The target is protein TonB from Catenovulum agarivorans.

Target sequence: MKIFVLLLTSTLSFASLTANAKVYLASELTADVQPIVRVAPRYPAKAARNGVIGHVALKFVINEYGAVTNVEVTESMPEGVFDREAIKAVSKWKYKPAIIDGAPVKVMQETRLDFSLGK

Starting minibinder sequence: SDEIDELQYRIGEVLQEIHAMDMTDEQEKLSDRAISMLQNAQNVDELKETLEFAESVLEEVESN

Modelled complex:
Amino acid sequence: MKIFVLLLTSTLSFASLTANAKVYLASELTADVQPIVRVAPRYPAKAARNGVIGHVALKFVINEYGAVTNVEVTESMPEGVFDREAIKAVSKWKYKPAIIDGAPVKVMQETRLDFSLGK
Amino acid sequence: SDEIDELQYRIGEVLQEIHAMDMTDEQEKLSDRAISMLQNAQNVDELKETLEFAESVLEEVESN
């Protein structure tokens, strides 16, 4: 009887870990998000040859380890031209973990990558 | 730690410089390996190894 009760309390401890999965907005942080690595995207060869310029807007989550996850294109112009290279670059980015009340948290971030040929 | 932060920022600078240049597909795979090493590094020694590797990739890309 008592051993079964102790096992049930152990399972509640696991549930508490899942409750820490809140994703904060960057506006909810008291400190700025600090990038470590923001590599530039490659310019698509066909777009470069044809003089095509544009942009990609993305949202993503910086996880508790500072890695980028959940990368999603929210707007692109021209559609589908720069998306792959933008996603590849953002997926390689790394940040310092954001801390709230002494614990690392997930942060949702938005960015826009511009593609121009004159830099 | 300050040394960890310094190594991470230095590796990030090297990777950003690599990505500012034209890479072959093979060189991009080497750069991706360096990024994976950075993401997986757990101590100063692993970060030093990552920096050495990233610098070797930079030298290769500069010699194109």

All structures here are computed models, so every effect on binding is a prediction rather than a measurement.

## I35F

In the binder's second helix, I35 rests against the target's K92. Might the I35F variant be expected to bind more poorly?

No, it should bind better, and it becomes the parent sequence. F35 keeps the K92 contact and also reaches the target's V39, probably because its ring covers more nonpolar surface. Binder L38 gains a backbone hydrogen bond to target K94, and binder Q39 engages target A67 and V68. In exchange, binder M23 and D25 let go of target R42, and binder Q16 stops packing against target R38.

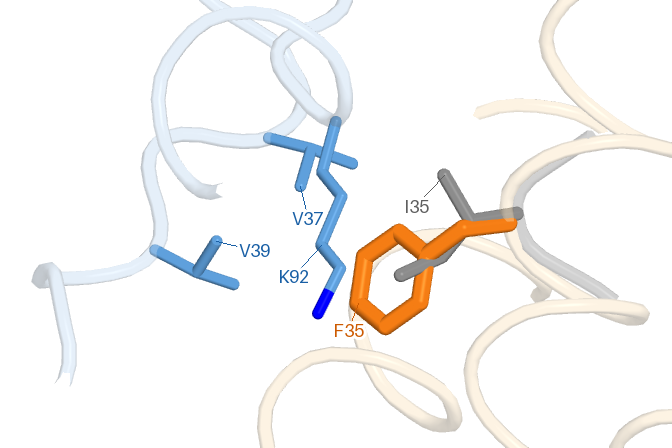
I35F near target V37, V39 and K92, with the old binder laid onto the new pose, the old side chain gray, the new one orange and target residues blue. Only one of the repeated predictions is pictured each time, with dashes for its possible hydrogen bonds; a bond that most other predictions lack is treated as absent in the text.

## D5L

D5, in the binder's first helix, only grazes the target's K96 in the parent sequence. Would passing over D5L mean missing a better binder?

No, predicted binding is about the same, and D5 stays. Leucine lies against K96, and this nonpolar contact may simply offset the lost charge attraction.

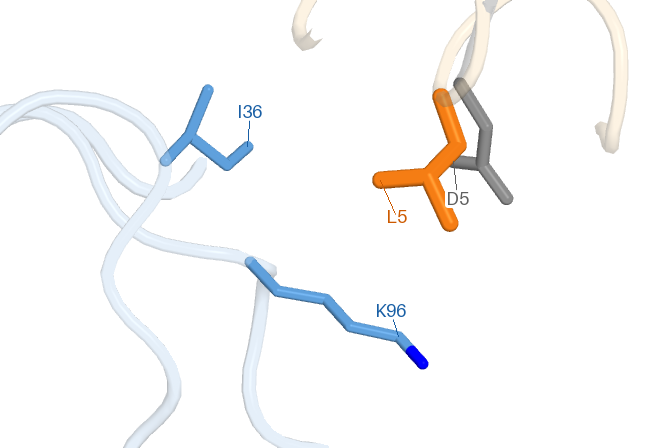
D5L beside target I36 and K96.

## H19K

H19, in the binder's first helix, sits against the target's V39 and hydrogen bonds to the backbone of A40. Does H19K hurt predicted binding?

Yes, severely, and the model no longer places the binder with confidence. A flexible lysine probably cannot reproduce the way histidine's compact ring combines packing with a well-aimed hydrogen bond.

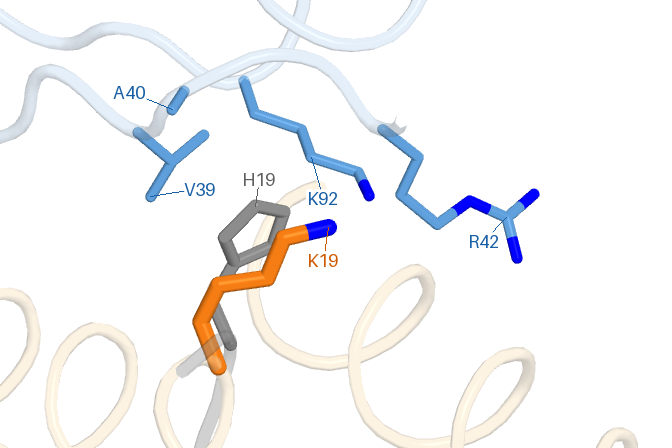
H19K laid onto the earlier design's pose, with target V39, A40, R42 and K92.

## E3N

E3, near the start of the binder's first helix, has no lasting contact with the target. Would E3N be a step backward?

No, the prediction is more like standing still, so E3 remains. Asparagine finds no steady partner either, suggesting that this position lies outside the interface.

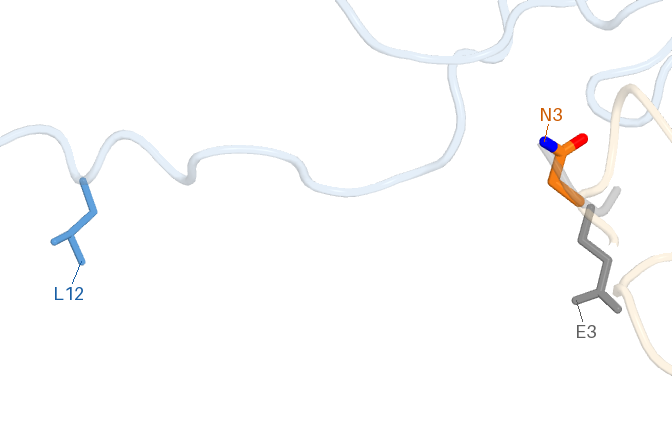
E3N shown with target L12.

## F35S

The binder's F35 lies across the target's V39 and K92. How does the F35S variant stack up against the parent sequence?

It is predicted to fall far behind, with no reliable bound arrangement. Small, polar serine presumably leaves bare the surface that the ring covers.

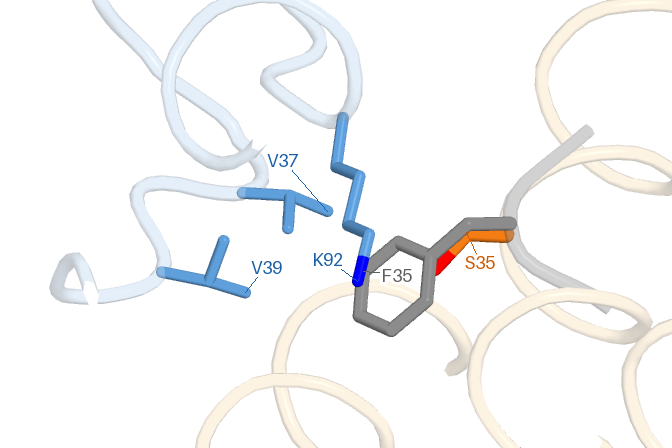
F35S with target V37, V39 and K92.

## L38R

L38, in the binder's second helix, touches the target's K94 and hydrogen bonds to it through its own backbone. Suppose a colleague expects L38R to bind more poorly than the parent sequence. Does the model agree?

Yes, it predicts much poorer binding and cannot settle on a pose. Arginine brings a positive charge next to K94, and probably suits this spot poorly because it replaces a nonpolar packing group.

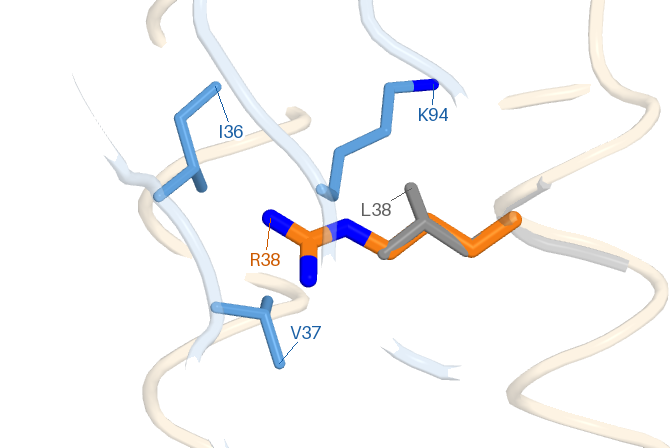
L38R laid onto the earlier design's pose, with target I36, V37 and K94.

## F35Y

F35Y adds a hydroxyl to the binder ring that touches target V39 and K92. Might this variant be expected to bind more poorly?

Yes, poorer binding is expected, though the loss is smaller than with serine. Tyrosine touches the same residues, so the contacts do not explain the decline. Its hydroxyl may be awkward to accommodate there.

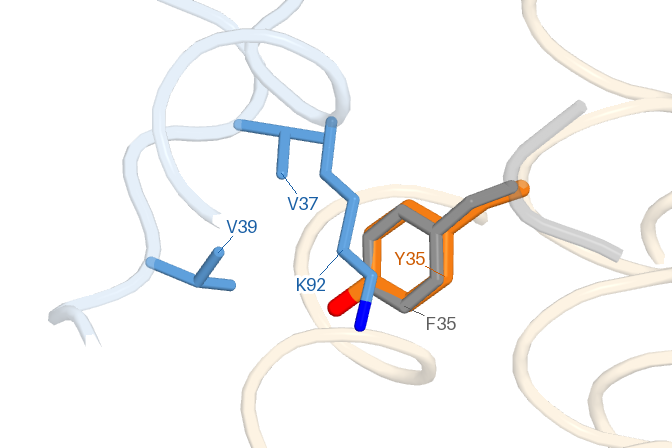
F35Y with target V37, V39 and K92.

## E28D

E28, in the binder's second helix, forms a salt bridge with the target's R42. If we set E28D aside, are we overlooking a better binder?

No, it should bind about the same, and the parent sequence keeps E28. Aspartate preserves the salt bridge, perhaps because the long, flexible arginine can meet a shorter partner.

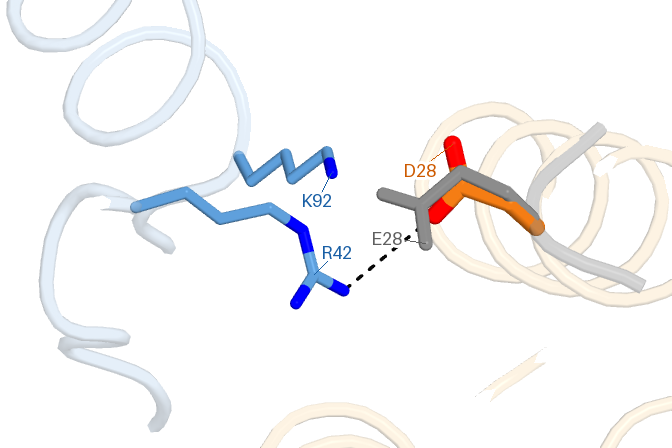
E28D with target R42 and K92.

## G12F

G12, in the binder's first helix, just brushes the target's V37. Does G12F harm binding in the model?

Yes, the predicted harm is large, and the binder has no dependable placement. Glycine may let the helix lie close to the target, leaving no room for a ring.

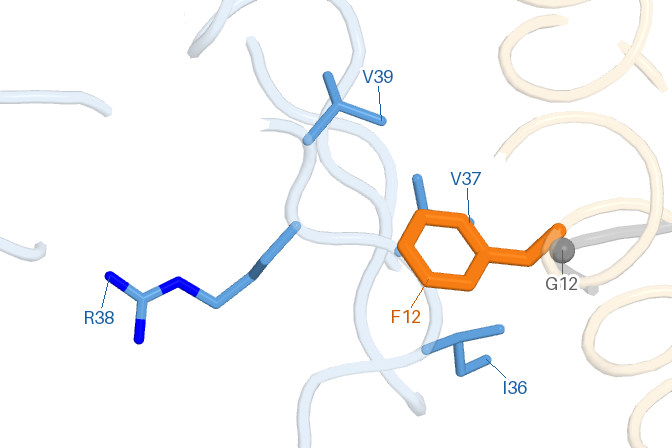
G12F laid onto the earlier design's pose, with target I36, V37, R38 and V39.

## Q39E

Q39, in the binder's second helix, rests on the target's A67 and hydrogen bonds to the backbone of V68, S91, K92 and W93. Would Q39E be a step backward?

Yes, predicted binding worsens sharply. Glutamate makes only glancing contact with target A67 and K94, and the hydrogen bonds vanish. Glutamine's amide can both donate and accept hydrogen bonds, whereas a carboxylate only accepts them, which likely explains the loss.

Binder E28 also loses its salt bridge, L38 its backbone hydrogen bond and Q42 its contact with target Y65. New contacts from binder H19 to target K92 and from binder F35 to target V37 do not compensate.

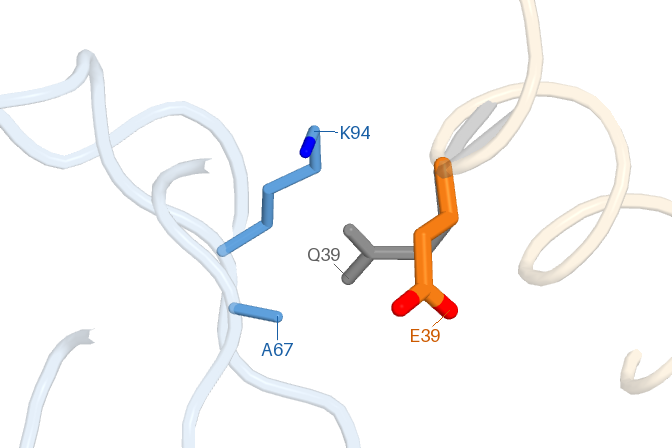
Q39E with target A67 and K94, the old binder laid onto the new pose.

## G12L

G12L puts a branched side chain where the binder's glycine skims target V37. How does this variant compare with the parent sequence?

Its predicted binding is far behind, and its position on the target is uncertain. Leucine fares like phenylalanine, which supports the idea that space here is tight.

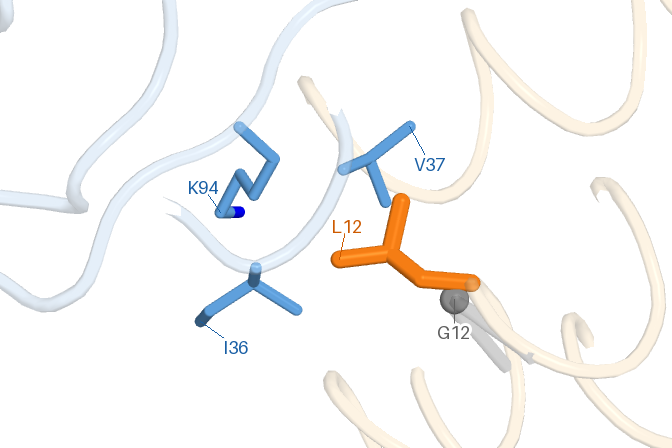
G12L laid onto the earlier design's pose, with target I36, V37 and K94.

## H19V

H19V places a small nonpolar residue where the binder's histidine meets target V39 and the A40 backbone. Is it true, as a colleague might think, that this variant should bind more poorly?

Yes, it is predicted to bind far more poorly. Valine hardly reaches V39, and its side chain cannot form a hydrogen bond. Binder Q16 also loses its hold on target V37 and the R38 backbone, so H19 may help seat the neighboring turn of helix.

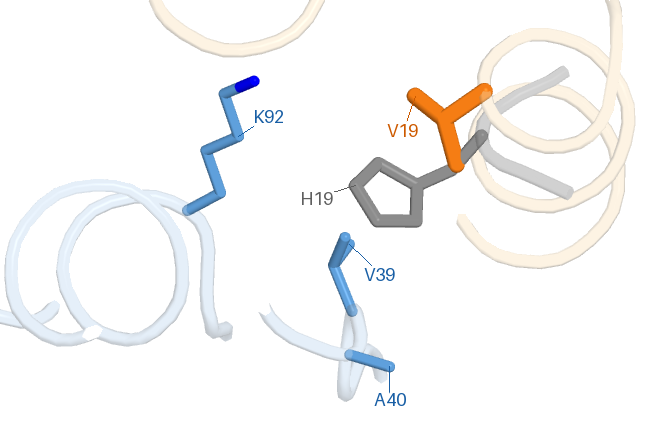
H19V with target V39, A40 and K92.

## L38E

L38E sets a negative charge where the binder's leucine meets target K94. Might this variant be expected to bind more poorly?

Yes, much poorer binding is expected, and no convincing pose emerges. A salt bridge with lysine looks plausible on paper, but both charges have now fared badly here. The position probably needs nonpolar contact with the lysine's hydrocarbon stem.

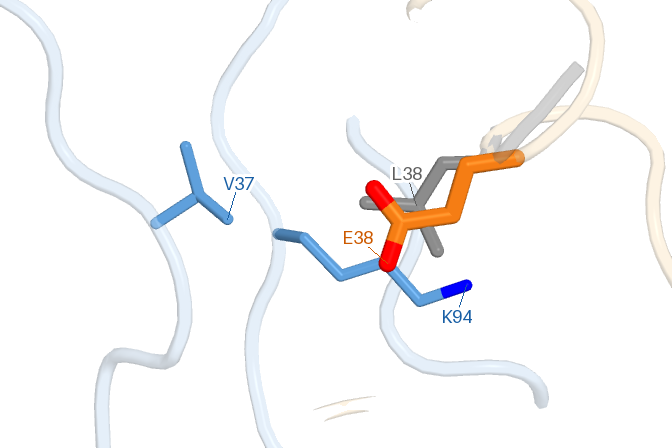
L38E laid onto the earlier design's pose, with target V37 and K94.

## L38F

L38F swaps the binder's leucine, with its packing and backbone hydrogen bond to target K94, for an aromatic residue. Would leaving it out mean missing a better binder?

Yes, it is predicted to bind better, and I35F/L38F becomes the parent sequence. F38 keeps both interactions with K94 and extends to the target's I36 and V37. The larger ring likely covers a nonpolar patch that leucine cannot span.

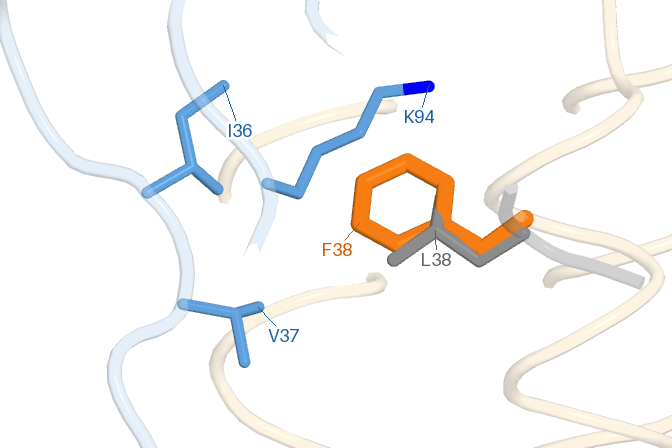
L38F with target I36, V37 and K94.

## H19Y

In the new parent sequence, binder H19 touches target V39 and R42. It hydrogen bonds to the A40 backbone and, through its own backbone, to R42. Does H19Y hurt predicted binding?

Yes, greatly. Tyrosine lies against target V39 and K92, but the hydrogen bonds disappear and the binder shifts. Binder F35 leaves target V39, binder F38 loses its hydrogen bond to K94, and binder Q39 leaves A67. With lysine and valine also faring badly, the site seems to need histidine's particular size and hydrogen bonding geometry.

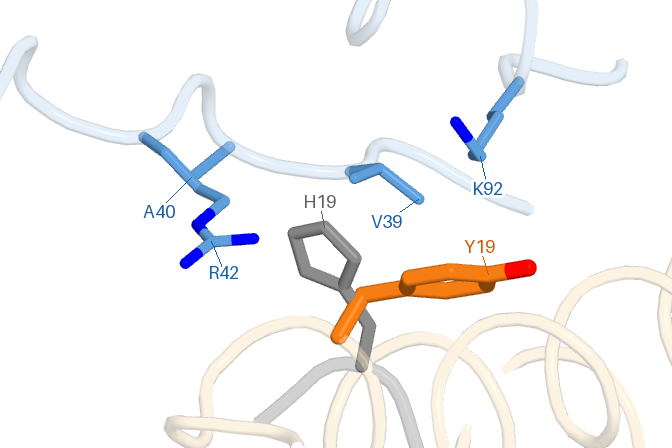
H19Y with target V39, A40, R42 and K92.

## F35A

F35A reduces the binder side chain spanning target V39 and K92 to a methyl group. Would that be a step backward?

Yes, the model predicts a long step back. Alanine still touches K92 but misses V39. Binder Q16 loses its hydrogen bond to the target's R38 backbone, and binder H19 loses its bond to R42. Since alanine is nonpolar and still fares badly, bulk appears to matter here.

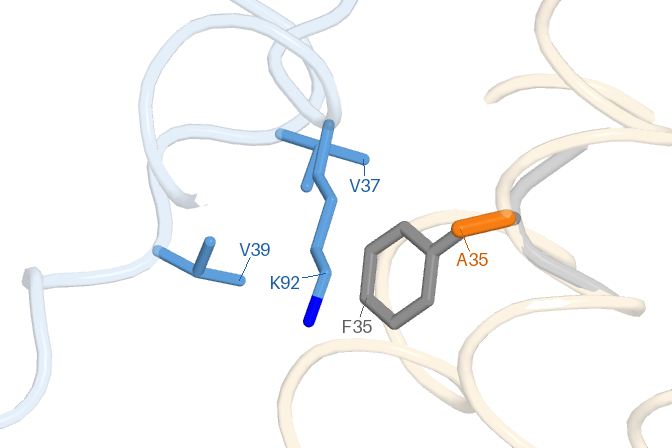
F35A with target V37, V39 and K92.

## Q42I

Q42, in a binder loop, leans against the target's Y65. Where does the Q42I variant stand relative to the parent sequence?

It is roughly level in predicted binding, so Q42 stays. Isoleucine also rests on Y65, suggesting that this contact does not depend on glutamine's amide.

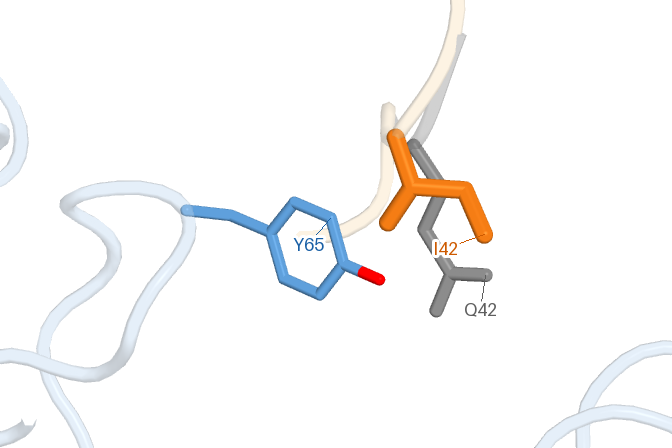
Q42I beside target Y65, with the old binder laid onto the new pose.

## The resulting binder

The best design overall is I35F/L38F. It is predicted to bind far better than the starting sequence, and its interface is modeled with confidence.

Final sequence: SDEIDELQYRIGEVLQEIHAMDMTDEQEKLSDRAFSMFQNAQNVDELKETLEFAESVLEEVESN

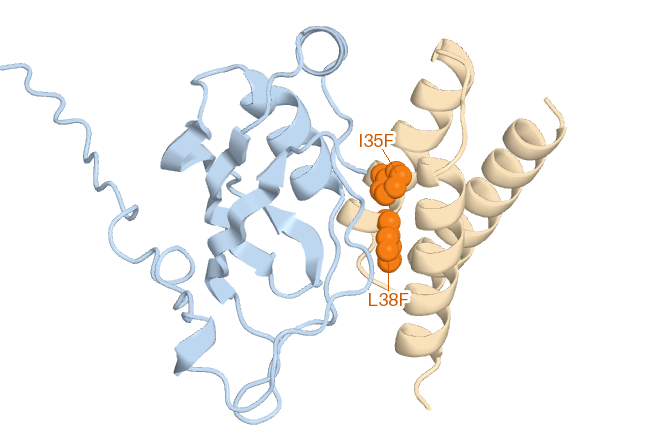
The whole final complex, with the target pale blue, the binder pale orange and the side chains that differ from the start shown as orange spheres.

## What this target wants

The predictions favor large nonpolar rings on the binder's second helix: F35 across target V39 and K92, and F38 against target I36, V37 and K94. They also favor precise hydrogen bonds to the target's backbone, from binder H19 to A40 and from binder Q39 to V68, S91, K92 and W93. Binder position 12, beside target V37, does best as glycine among the residues tried.

Other binder positions look more forgiving. Either acidic residue at 28 pairs with target R42, and the substitutions tried at 3, 5 and 42 make little predicted difference. The modeled interface also includes Q8 and Y9 against target I36, Q16 against target V37 and R38, and a salt bridge from D32 to target K92, though none of these positions is varied.

For the binder, the predictions argue against bulk at 12, lysine, valine or tyrosine at 19, a small side chain or added hydroxyl at 35, either charge at 38, and an acid in place of the amide at 39.